# Shaping a nanobody against exodeoxyribonuclease 7 small subunit

One helical glutamine stands out on the target, the small subunit of exodeoxyribonuclease 7 from Actinomycetes. The starting nanobody gathers its CDR3 loop around this residue, while its CDR2 and framework cover a neighbouring patch of leucines and charged side chains. All structures and outcomes here are computed by a model, and none was measured in an experiment.

Target sequence: MKPISQLGYEEARDELIDVVQQLEQGGLDLEASLKLWERGEELAKCCEAHLAGARKRVEDVLASRESDEA

Starting nanobody: QVQLVETGGGLVQAGGSLRLSCVASGGTSSISTMGWFRQAPGKERDFVAGILWRSGATYYQDSVKGRFTISRDNAKNTVYLQMNSLKPEDTAVYYCKAQLRDEYNPYLTLEVWGRGTLVTVSS

Co-folded model of the target and the binder:
Amino acid sequence: MKPISQLGYEEARDELIDVVQQLEQGGLDLEASLKLWERGEELAKCCEAHLAGARKRVEDVLASRESDEA
Amino acid sequence: QVQLVETGGGLVQAGGSLRLSCVASGGTSSISTMGWFRQAPGKERDFVAGILWRSGATYYQDSVKGRFTISRDNAKNTVYLQMNSLKPEDTAVYYCKAQLRDEYNPYLTLEVWGRGTLVTVSS
Repeated sequence: MKPISQLGYEEARDELIDVVQQLEQGGLDLEASLKLWERGEELAKCCEAHLAGARKRVEDVLASRESDEA
Repeated sequence: QVQLVETGGGLVQAGGSLRLSCVASGGTSSISTMGWFRQAPGKERDFVAGILWRSGATYYQDSVKGRFTISRDNAKNTVYLQMNSLKPEDTAVYYCKAQLRDEYNPYLTLEVWGRGTLVTVSS
């Protein structure tokens, strides 16, 4: 099983969706729910890290284009 | 679309073991989780074990941890439940469940249930 830190954005997003949907269906006992919730939190952090990196790349491109035009 | 067929149920003495299988067919690429639930006579259907299909991460009802193991074979679209150290309290109809991601709305899920397989644990 691949560590969450090694997942790509889409892999982490898709599994996060799966975790959230399983929790929303209900029917799990408390311990199973907590295990999934903790995994979901780790997946969300992985997604946020990828999005922060993508945002920075866009900001750098936009700053570069503004410098060239100025 | 997705159909689930359970096998492996039967009668076993307390302390014994059984392995349940659930084969998924149809549009199995949409499966997000699979799991097992059980229903004893006069009781509500209770969660037993689940698995996140893509990663293989597993989660268990507290009462079966250490005795039951859920596993998967993605090539065969099959989930297994290995039940060890069985107790009379484990007697129930065991149902396989699949959670499916909707093709048109990825944030909407559907559930599919098998017909169940009876497990009887005698003392």

Residues are numbered sequentially along each chain, without an antibody numbering scheme, which makes that glutamine target Q25. Each step makes substitutions in the binder and is compared with the running best, initially the starting nanobody.

## Step 1: S55→E/G56→S

In CDR2, binder S55 hydrogen-bonds to target E15, and binder G56 grazes target M1. What happens when both grow and one becomes acidic?

Prediction: The pair is strongly disfavored by the calculation, which finds no reliable pose. A glutamate facing target E15 may be repelled, and losing glycine may strain the loop.

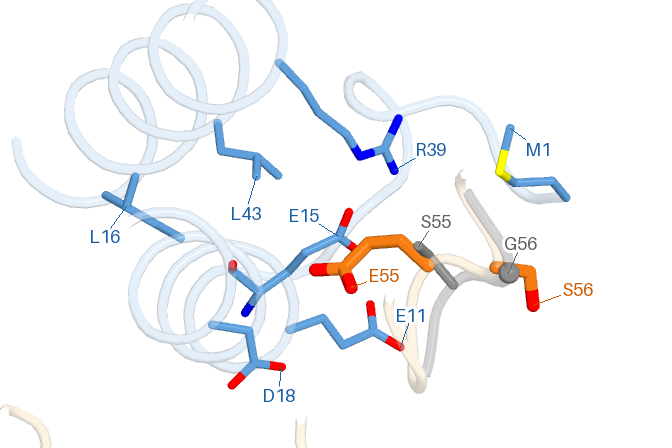
S55→E/G56→S laid onto the earlier pose near target M1, E15 and R39, with old side chains gray, new ones orange and target residues blue. Dashes in these pictures mark polar contacts in a single prediction; the text counts only contacts that most of the models share.

## Step 2: T33→I/R101→N/Y107→W/L108→Q

Binder T33 hydrogen-bonds to target Q22, and binder R101 forms a salt bridge with target D18. Binder Y107 and L108 only brush target Q21. How does this reworking of CDR1 and CDR3 fare?

Prediction: It underperforms badly in silico, and its placement becomes uncertain. Isoleucine cannot make threonine's side-chain hydrogen bond and asparagine has no charge, so either loss could contribute.

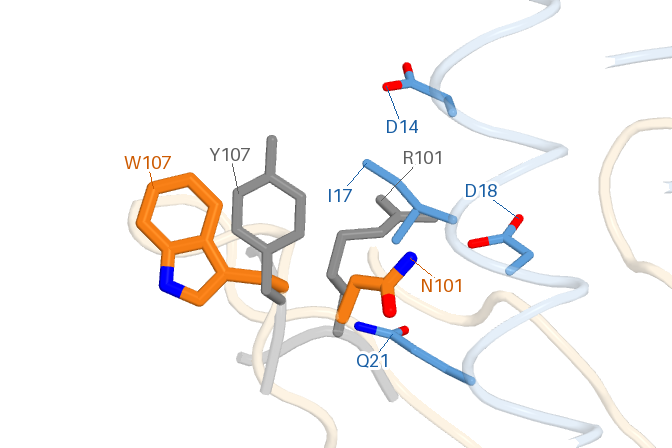
R101→N/Y107→W overlaid on the earlier pose beside target D14, I17, D18 and Q21.

## Step 3: S55→K/Y59→I

Binder S55 bonds to target E15. Binder Y59 lies against target Q22, L28, A32 and L36 and hydrogen-bonds to that glutamine. What do a positive charge and a branched hydrocarbon offer here?

Prediction: The design comes out far behind, with no trustworthy docking. Lysine might complement the target's glutamate, but isoleucine probably cannot cover the surface that the ring did.

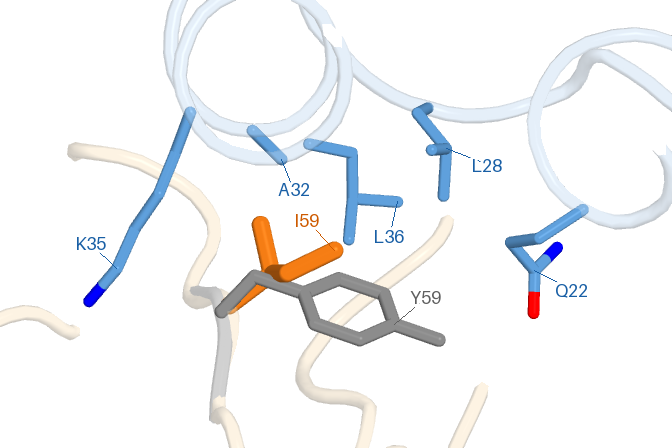
Y59→I placed on the earlier pose among target Q22, L28, A32 and L36.

## Step 4: Q99→Y/Y107→G

Binder Q99 rests on target Q21 and Q25, hydrogen-bonding to the latter, while binder Y107 has only a glancing contact with target Q21. What if CDR3 gains a ring in one place and loses one in another?

Prediction: The modelled interface deteriorates sharply, leaving no convincing arrangement. Tyrosine may crowd the target's glutamines, or glycine may loosen the loop.

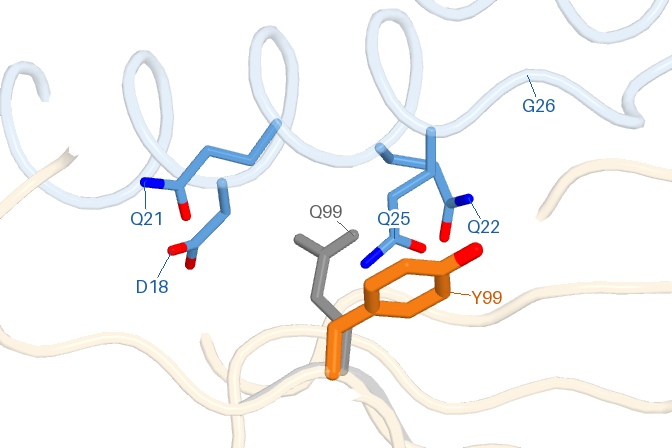
Q99→Y superimposed on the earlier pose near target Q21, Q22 and Q25.

## Step 5: Q99→I/T109→S

Binder Q99 and T109 each touch target Q21 and hydrogen-bond to target Q25. How does making one nonpolar and the other smaller play out?

Prediction: The variant outperforms the start in silico and becomes the running best. Binder I99 gives up the hydrogen bond but lies against target Q21, Q22 and Q25, while binder S109 keeps threonine's contacts. Elsewhere, binder S32 trades packing for a hydrogen bond to target D18, and binder S55 settles against target E15. Glutamine stems offer nonpolar surface, which may suit isoleucine, though neither substitution is tested alone.

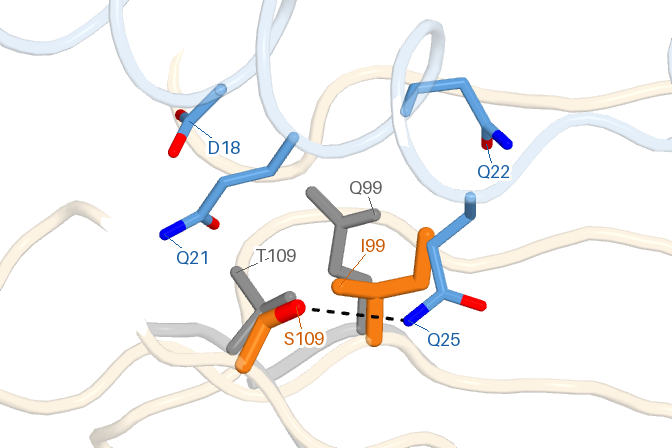
Q99→I/T109→S beside target Q21, Q22 and Q25.

## Step 6: S32→T/S55→G

Binder S32 now hydrogen-bonds to target D18 and Q21, and binder S55 both touches and bonds to target E15. What follows from adding a methyl to one serine and stripping the other?

Prediction: The calculation heavily disfavors this and cannot place the binder with confidence. Glycine has no hydroxyl for target E15, and threonine's branch may be awkward in CDR1.

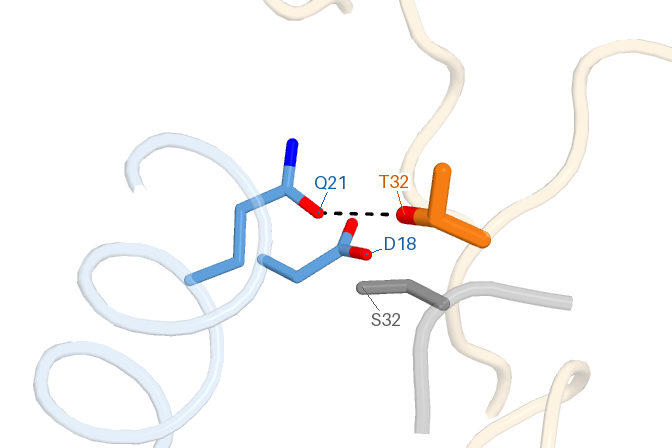
S32→T next to target D18 and Q21.

## Step 7: S55→P/S109→N

These binder serines hydrogen-bond to target E15 and Q25 respectively, and S109 also touches target Q21. Can a rigid ring and an amide take their places?

Prediction: The variant falls far behind, and no dependable complex emerges. Proline cannot donate a hydrogen bond and may bend CDR2, although the asparagine could share responsibility.

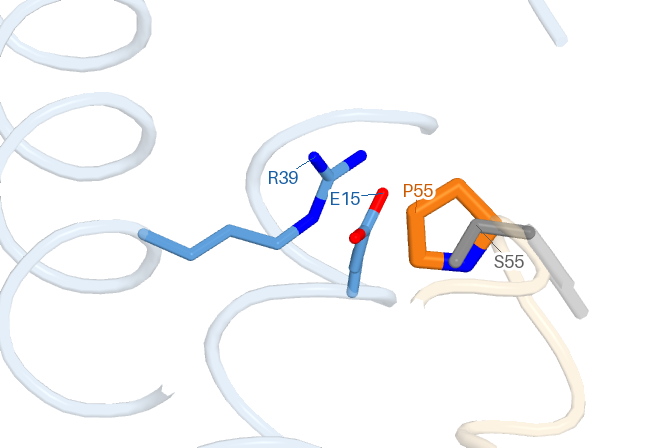
P55 from S55→P, set on the earlier pose near target E15 and R39.

## Step 8: I99→T/E103→P/P106→E/E111→V

Binder I99 covers target Q21, Q22 and Q25, and the backbone of binder P106 bonds to target Q21. Binder E111 skims target Q25, and binder E103 has no lasting contact. How does CDR3 respond to this reshuffle?

Prediction: It underperforms by a wide margin in silico, without a settled pose. Threonine offers less nonpolar surface than isoleucine, but moving a proline could also reshape the loop.

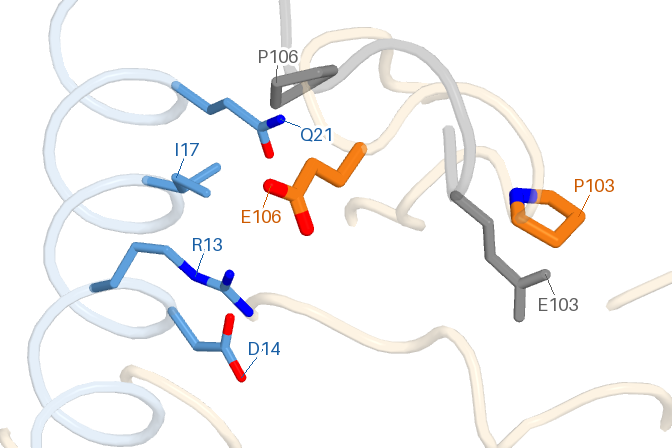
P106→E/E103→P with target R13, D14, I17 and Q21.

## Step 9: S55→D/I99→F/S109→D/L110→I

Binder S55 bonds to target E15, binder I99 and S109 meet the target's glutamines, and binder L110 just reaches target Q25. What comes of added acids, an aromatic ring and a leucine isomer?

Prediction: The modelled interface deteriorates severely, and the pose is unresolved. Aspartate beside target E15 would pair like charges, and phenylalanine may be too bulky for the glutamine patch.

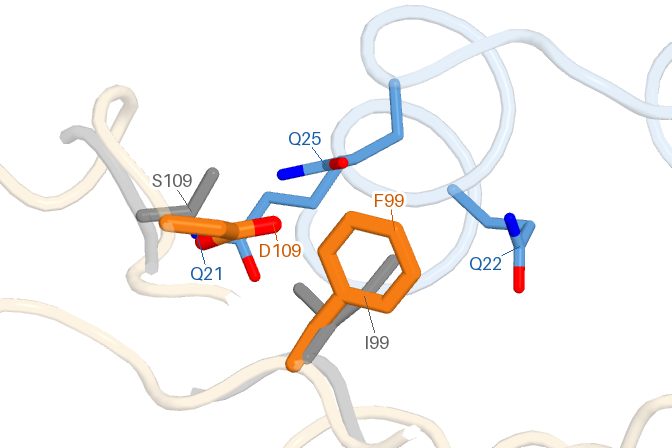
I99→F/S109→D laid over the earlier pose at target Q21, Q22 and Q25.

## Step 10: S55→K/L108→F

Binder S55 bonds to target E15, and binder L108 hardly contacts target Q21. How does lysine fare when binder Y59 stays in place?

Prediction: The pair is again strongly disfavored, with no credible docking. Opposite charge is evidently no guarantee. Lysine may be too long or too near target R39, though the phenylalanine clouds that inference.

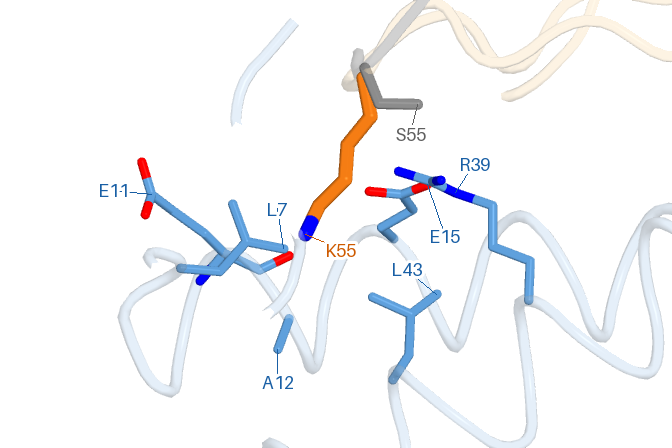
S55→K overlaid on the earlier pose near target E11, E15 and R39.

## Step 11: S32→G/A57→V

Binder S32 hydrogen-bonds to target D18 and Q21, while binder A57 leans on target M1 and R39. What is the effect of shrinking one and enlarging the other?

Prediction: This design comes out ahead and takes over as the running best. Binder G32 only grazes target D18, and binder V57 touches target R39. Binder R54 loses a hydrogen bond to the backbone of target D14, and binder S55 and Q61 stop packing against target E15 and D29 respectively. The contacts do not explain the gain.

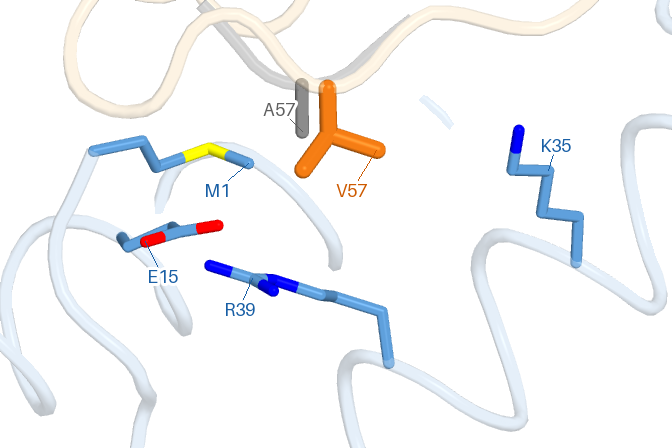
A57→V near target M1, E15, K35 and R39.

## Step 12: E103→P/P106→E/L108→E/E111→V

The backbones of binder P106 and L108 bond to target Q21, and P106 also rests on target I17. Binder E111 brushes target Q25, while binder E103 makes no steady contact. What happens when much of step 8 returns, this time with binder I99 retained?

Prediction: The modelled interface improves, and all these substitutions join the running best. Binder E106 forms a salt bridge with target R13, despite sitting near acidic target D14. Both backbone bonds survive, binder V111 packs against target Q25, and binder P103 remains out of contact. Binder R101 gains a bond to the backbone of target D14.

The new charge pair and packing plausibly help. The contrast with step 8 casts suspicion on I99→T, but positions 32, 57 and 108 of the binder differ too.

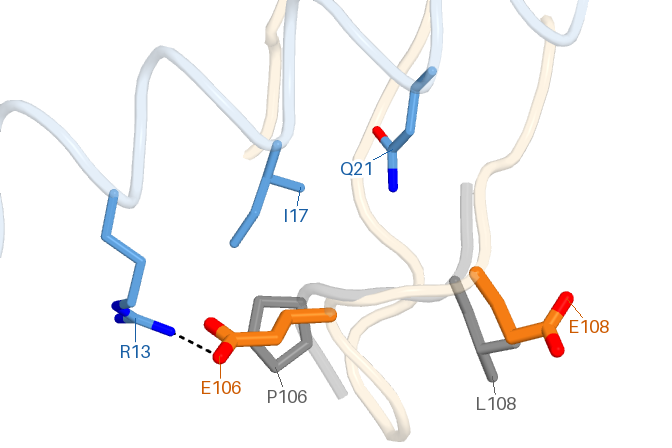
P106→E/L108→E beside target R13, I17 and Q21.

## Step 13: R54→N/T58→Y

Binder R54 lies against target D14 and forms a salt bridge with target D18. Binder T58 bonds through its backbone to target K35. How do a neutral amide and a ring serve here?

Prediction: The variant underperforms greatly in silico. Binder Y58 keeps the backbone bond, but binder N54 has no steady partner. Binder R101 loses its salt bridge and hydrogen bond to target D14, and binder Y59 leaves target L28, although binder T33 now touches target D18. Poorer pairing with the target's aspartates is a likely cause.

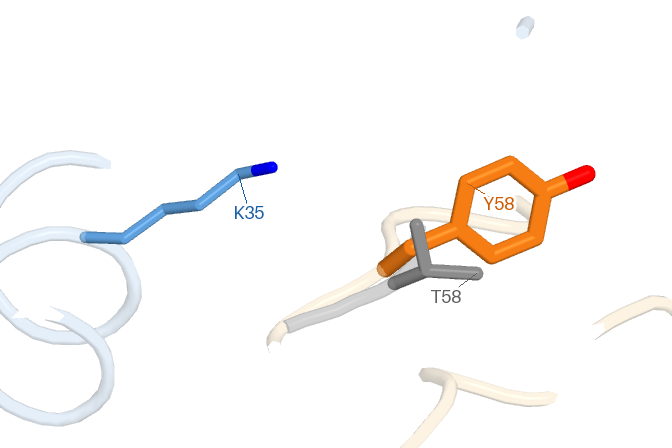
T58→Y alongside target K35.

## Step 14: G56→I/R101→W

Binder G56 grazes target M1. Binder R101 makes salt bridges with target D14 and D18, bonds to the former's backbone and touches target I17. What do large hydrophobic residues bring?

Prediction: They come out far behind, and the model settles on no firm pose. Tryptophan cannot balance the aspartates' charge, and isoleucine may distort the CDR2 turn.

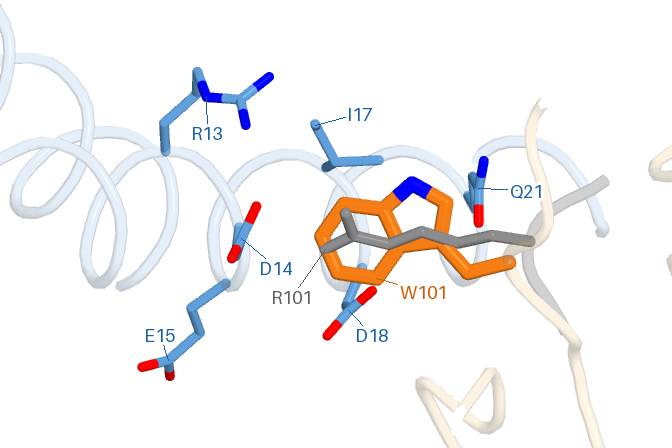
R101→W placed on the earlier pose near target D14, I17 and D18.

## Step 15: R101→W/S109→Y

Binder R101 pairs with target D14 and D18, and binder S109 rests on target Q21. How does tryptophan do with a different companion?

Prediction: The pair is disfavored by the calculation, though less severely. Binder W101 touches target D14 and hydrogen-bonds to target D18, and binder Y109 spans target Q21 and Q25. Binder Y107 leaves target I17, binder E108 loses its backbone bond, and binder E106 no longer crowds target D14. The extra packing apparently cannot make up for the lost salt bridges and other contacts.

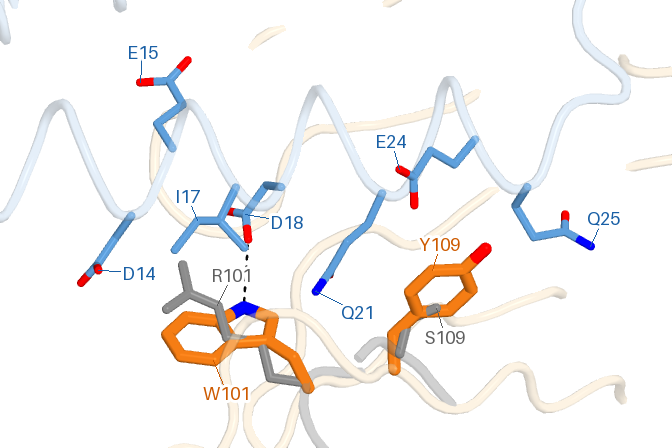
R101→W/S109→Y against target D14, D18, Q21 and Q25.

## Step 16: Y59→F/L100→I/Y107→I/E108→Y

Binder Y59 hydrogen-bonds to target Q22 and covers the leucine patch. Binder Y107 touches target I17, while binder L100 skims target Q21 and the backbone of binder E108 bonds to it. What results from dropping a hydroxyl and rearranging CDR3?

Prediction: The design falls behind the running best. Binder F59 keeps the packing but not the hydrogen bond. Binder I100 and I107 lack steady contacts, and binder Y108 only brushes target Q21. Binder R101 gains contact with target Q21 but loses its bond to the backbone of target D14. Several modest losses probably add up.

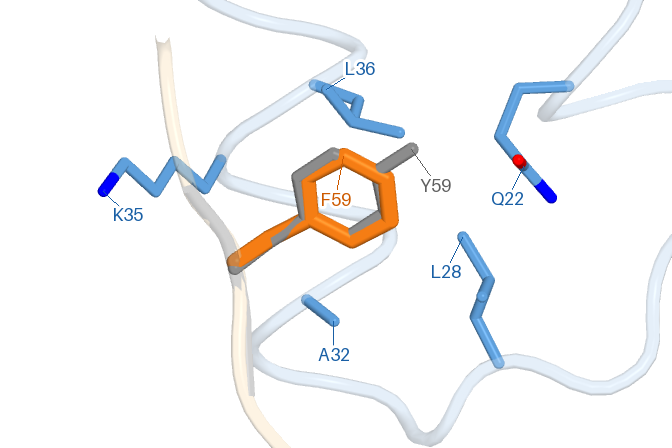
Y59→F among target Q22, L28, A32 and L36.

## Step 17: S55→V/I99→V

Binder S55 hydrogen-bonds to target E15, and binder I99 lies against target Q22 and Q25. Can valine fill both roles?

Prediction: The modelled interface deteriorates markedly. Binder V55 touches target E15 without bonding to it, and binder V99 contacts only target Q25. Binder S109 regains a hydrogen bond to target Q25. The missing hydroxyl and the shorter reach could each matter.

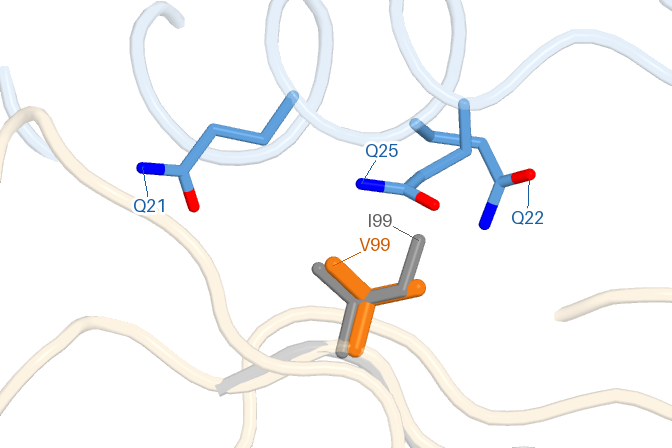
I99→V beside target Q21, Q22 and Q25.

## What the predictions favor

The overall best is the design from step 12, carrying S32→G/A57→V/Q99→I/E103→P/P106→E/L108→E/T109→S/E111→V. It far outperforms the start in silico, and its predicted interface is moderately confident.

Final nanobody: QVQLVETGGGLVQAGGSLRLSCVASGGTSSIGTMGWFRQAPGKERDFVAGILWRSGVTYYQDSVKGRFTISRDNAKNTVYLQMNSLKPEDTAVYYCKAILRDPYNEYESLVVWGRGTLVTVSS

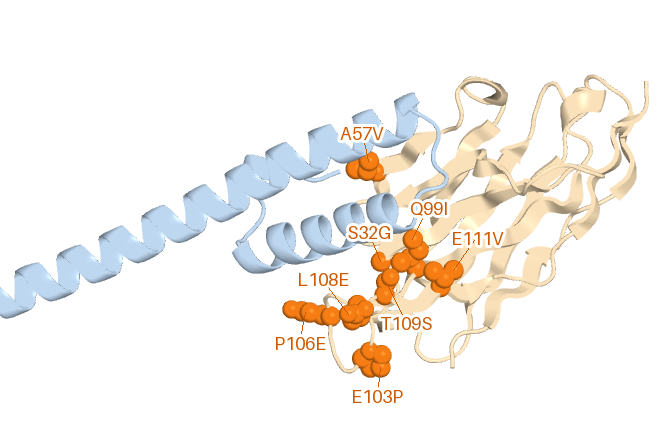
The whole final complex, with the target pale blue, the binder pale orange and side chains that differ from the start as orange spheres.

Because substitutions always came in groups, each preference is an inference. Along the target's acidic stretch, the predictions favor arginines at binder positions 54 and 101 to meet target D14 and D18. Target E15 appears to want the small hydroxyl of binder S55, since every variant replacing it fell far behind. Binder E106 supplies an opposite charge for target R13.

At the target's glutamines, the calculation favors a mid-sized nonpolar residue, binder I99, against target Q22 and Q25, with binder V111 and a small S109 nearby. The backbones of binder positions 106 and 108 hold target Q21.

On the hydrophobic patch, binder Y59 covers target L28, A32 and L36 while its hydroxyl reaches target Q22. Binder F47 and L52, never varied, add nonpolar cover, and binder V57 rests on target M1 and R39.

The predictions argue against neutralizing either arginine, replacing binder S55 or G56, losing the ring or hydroxyl of binder Y59, and putting an aromatic or shorter side chain at binder position 99.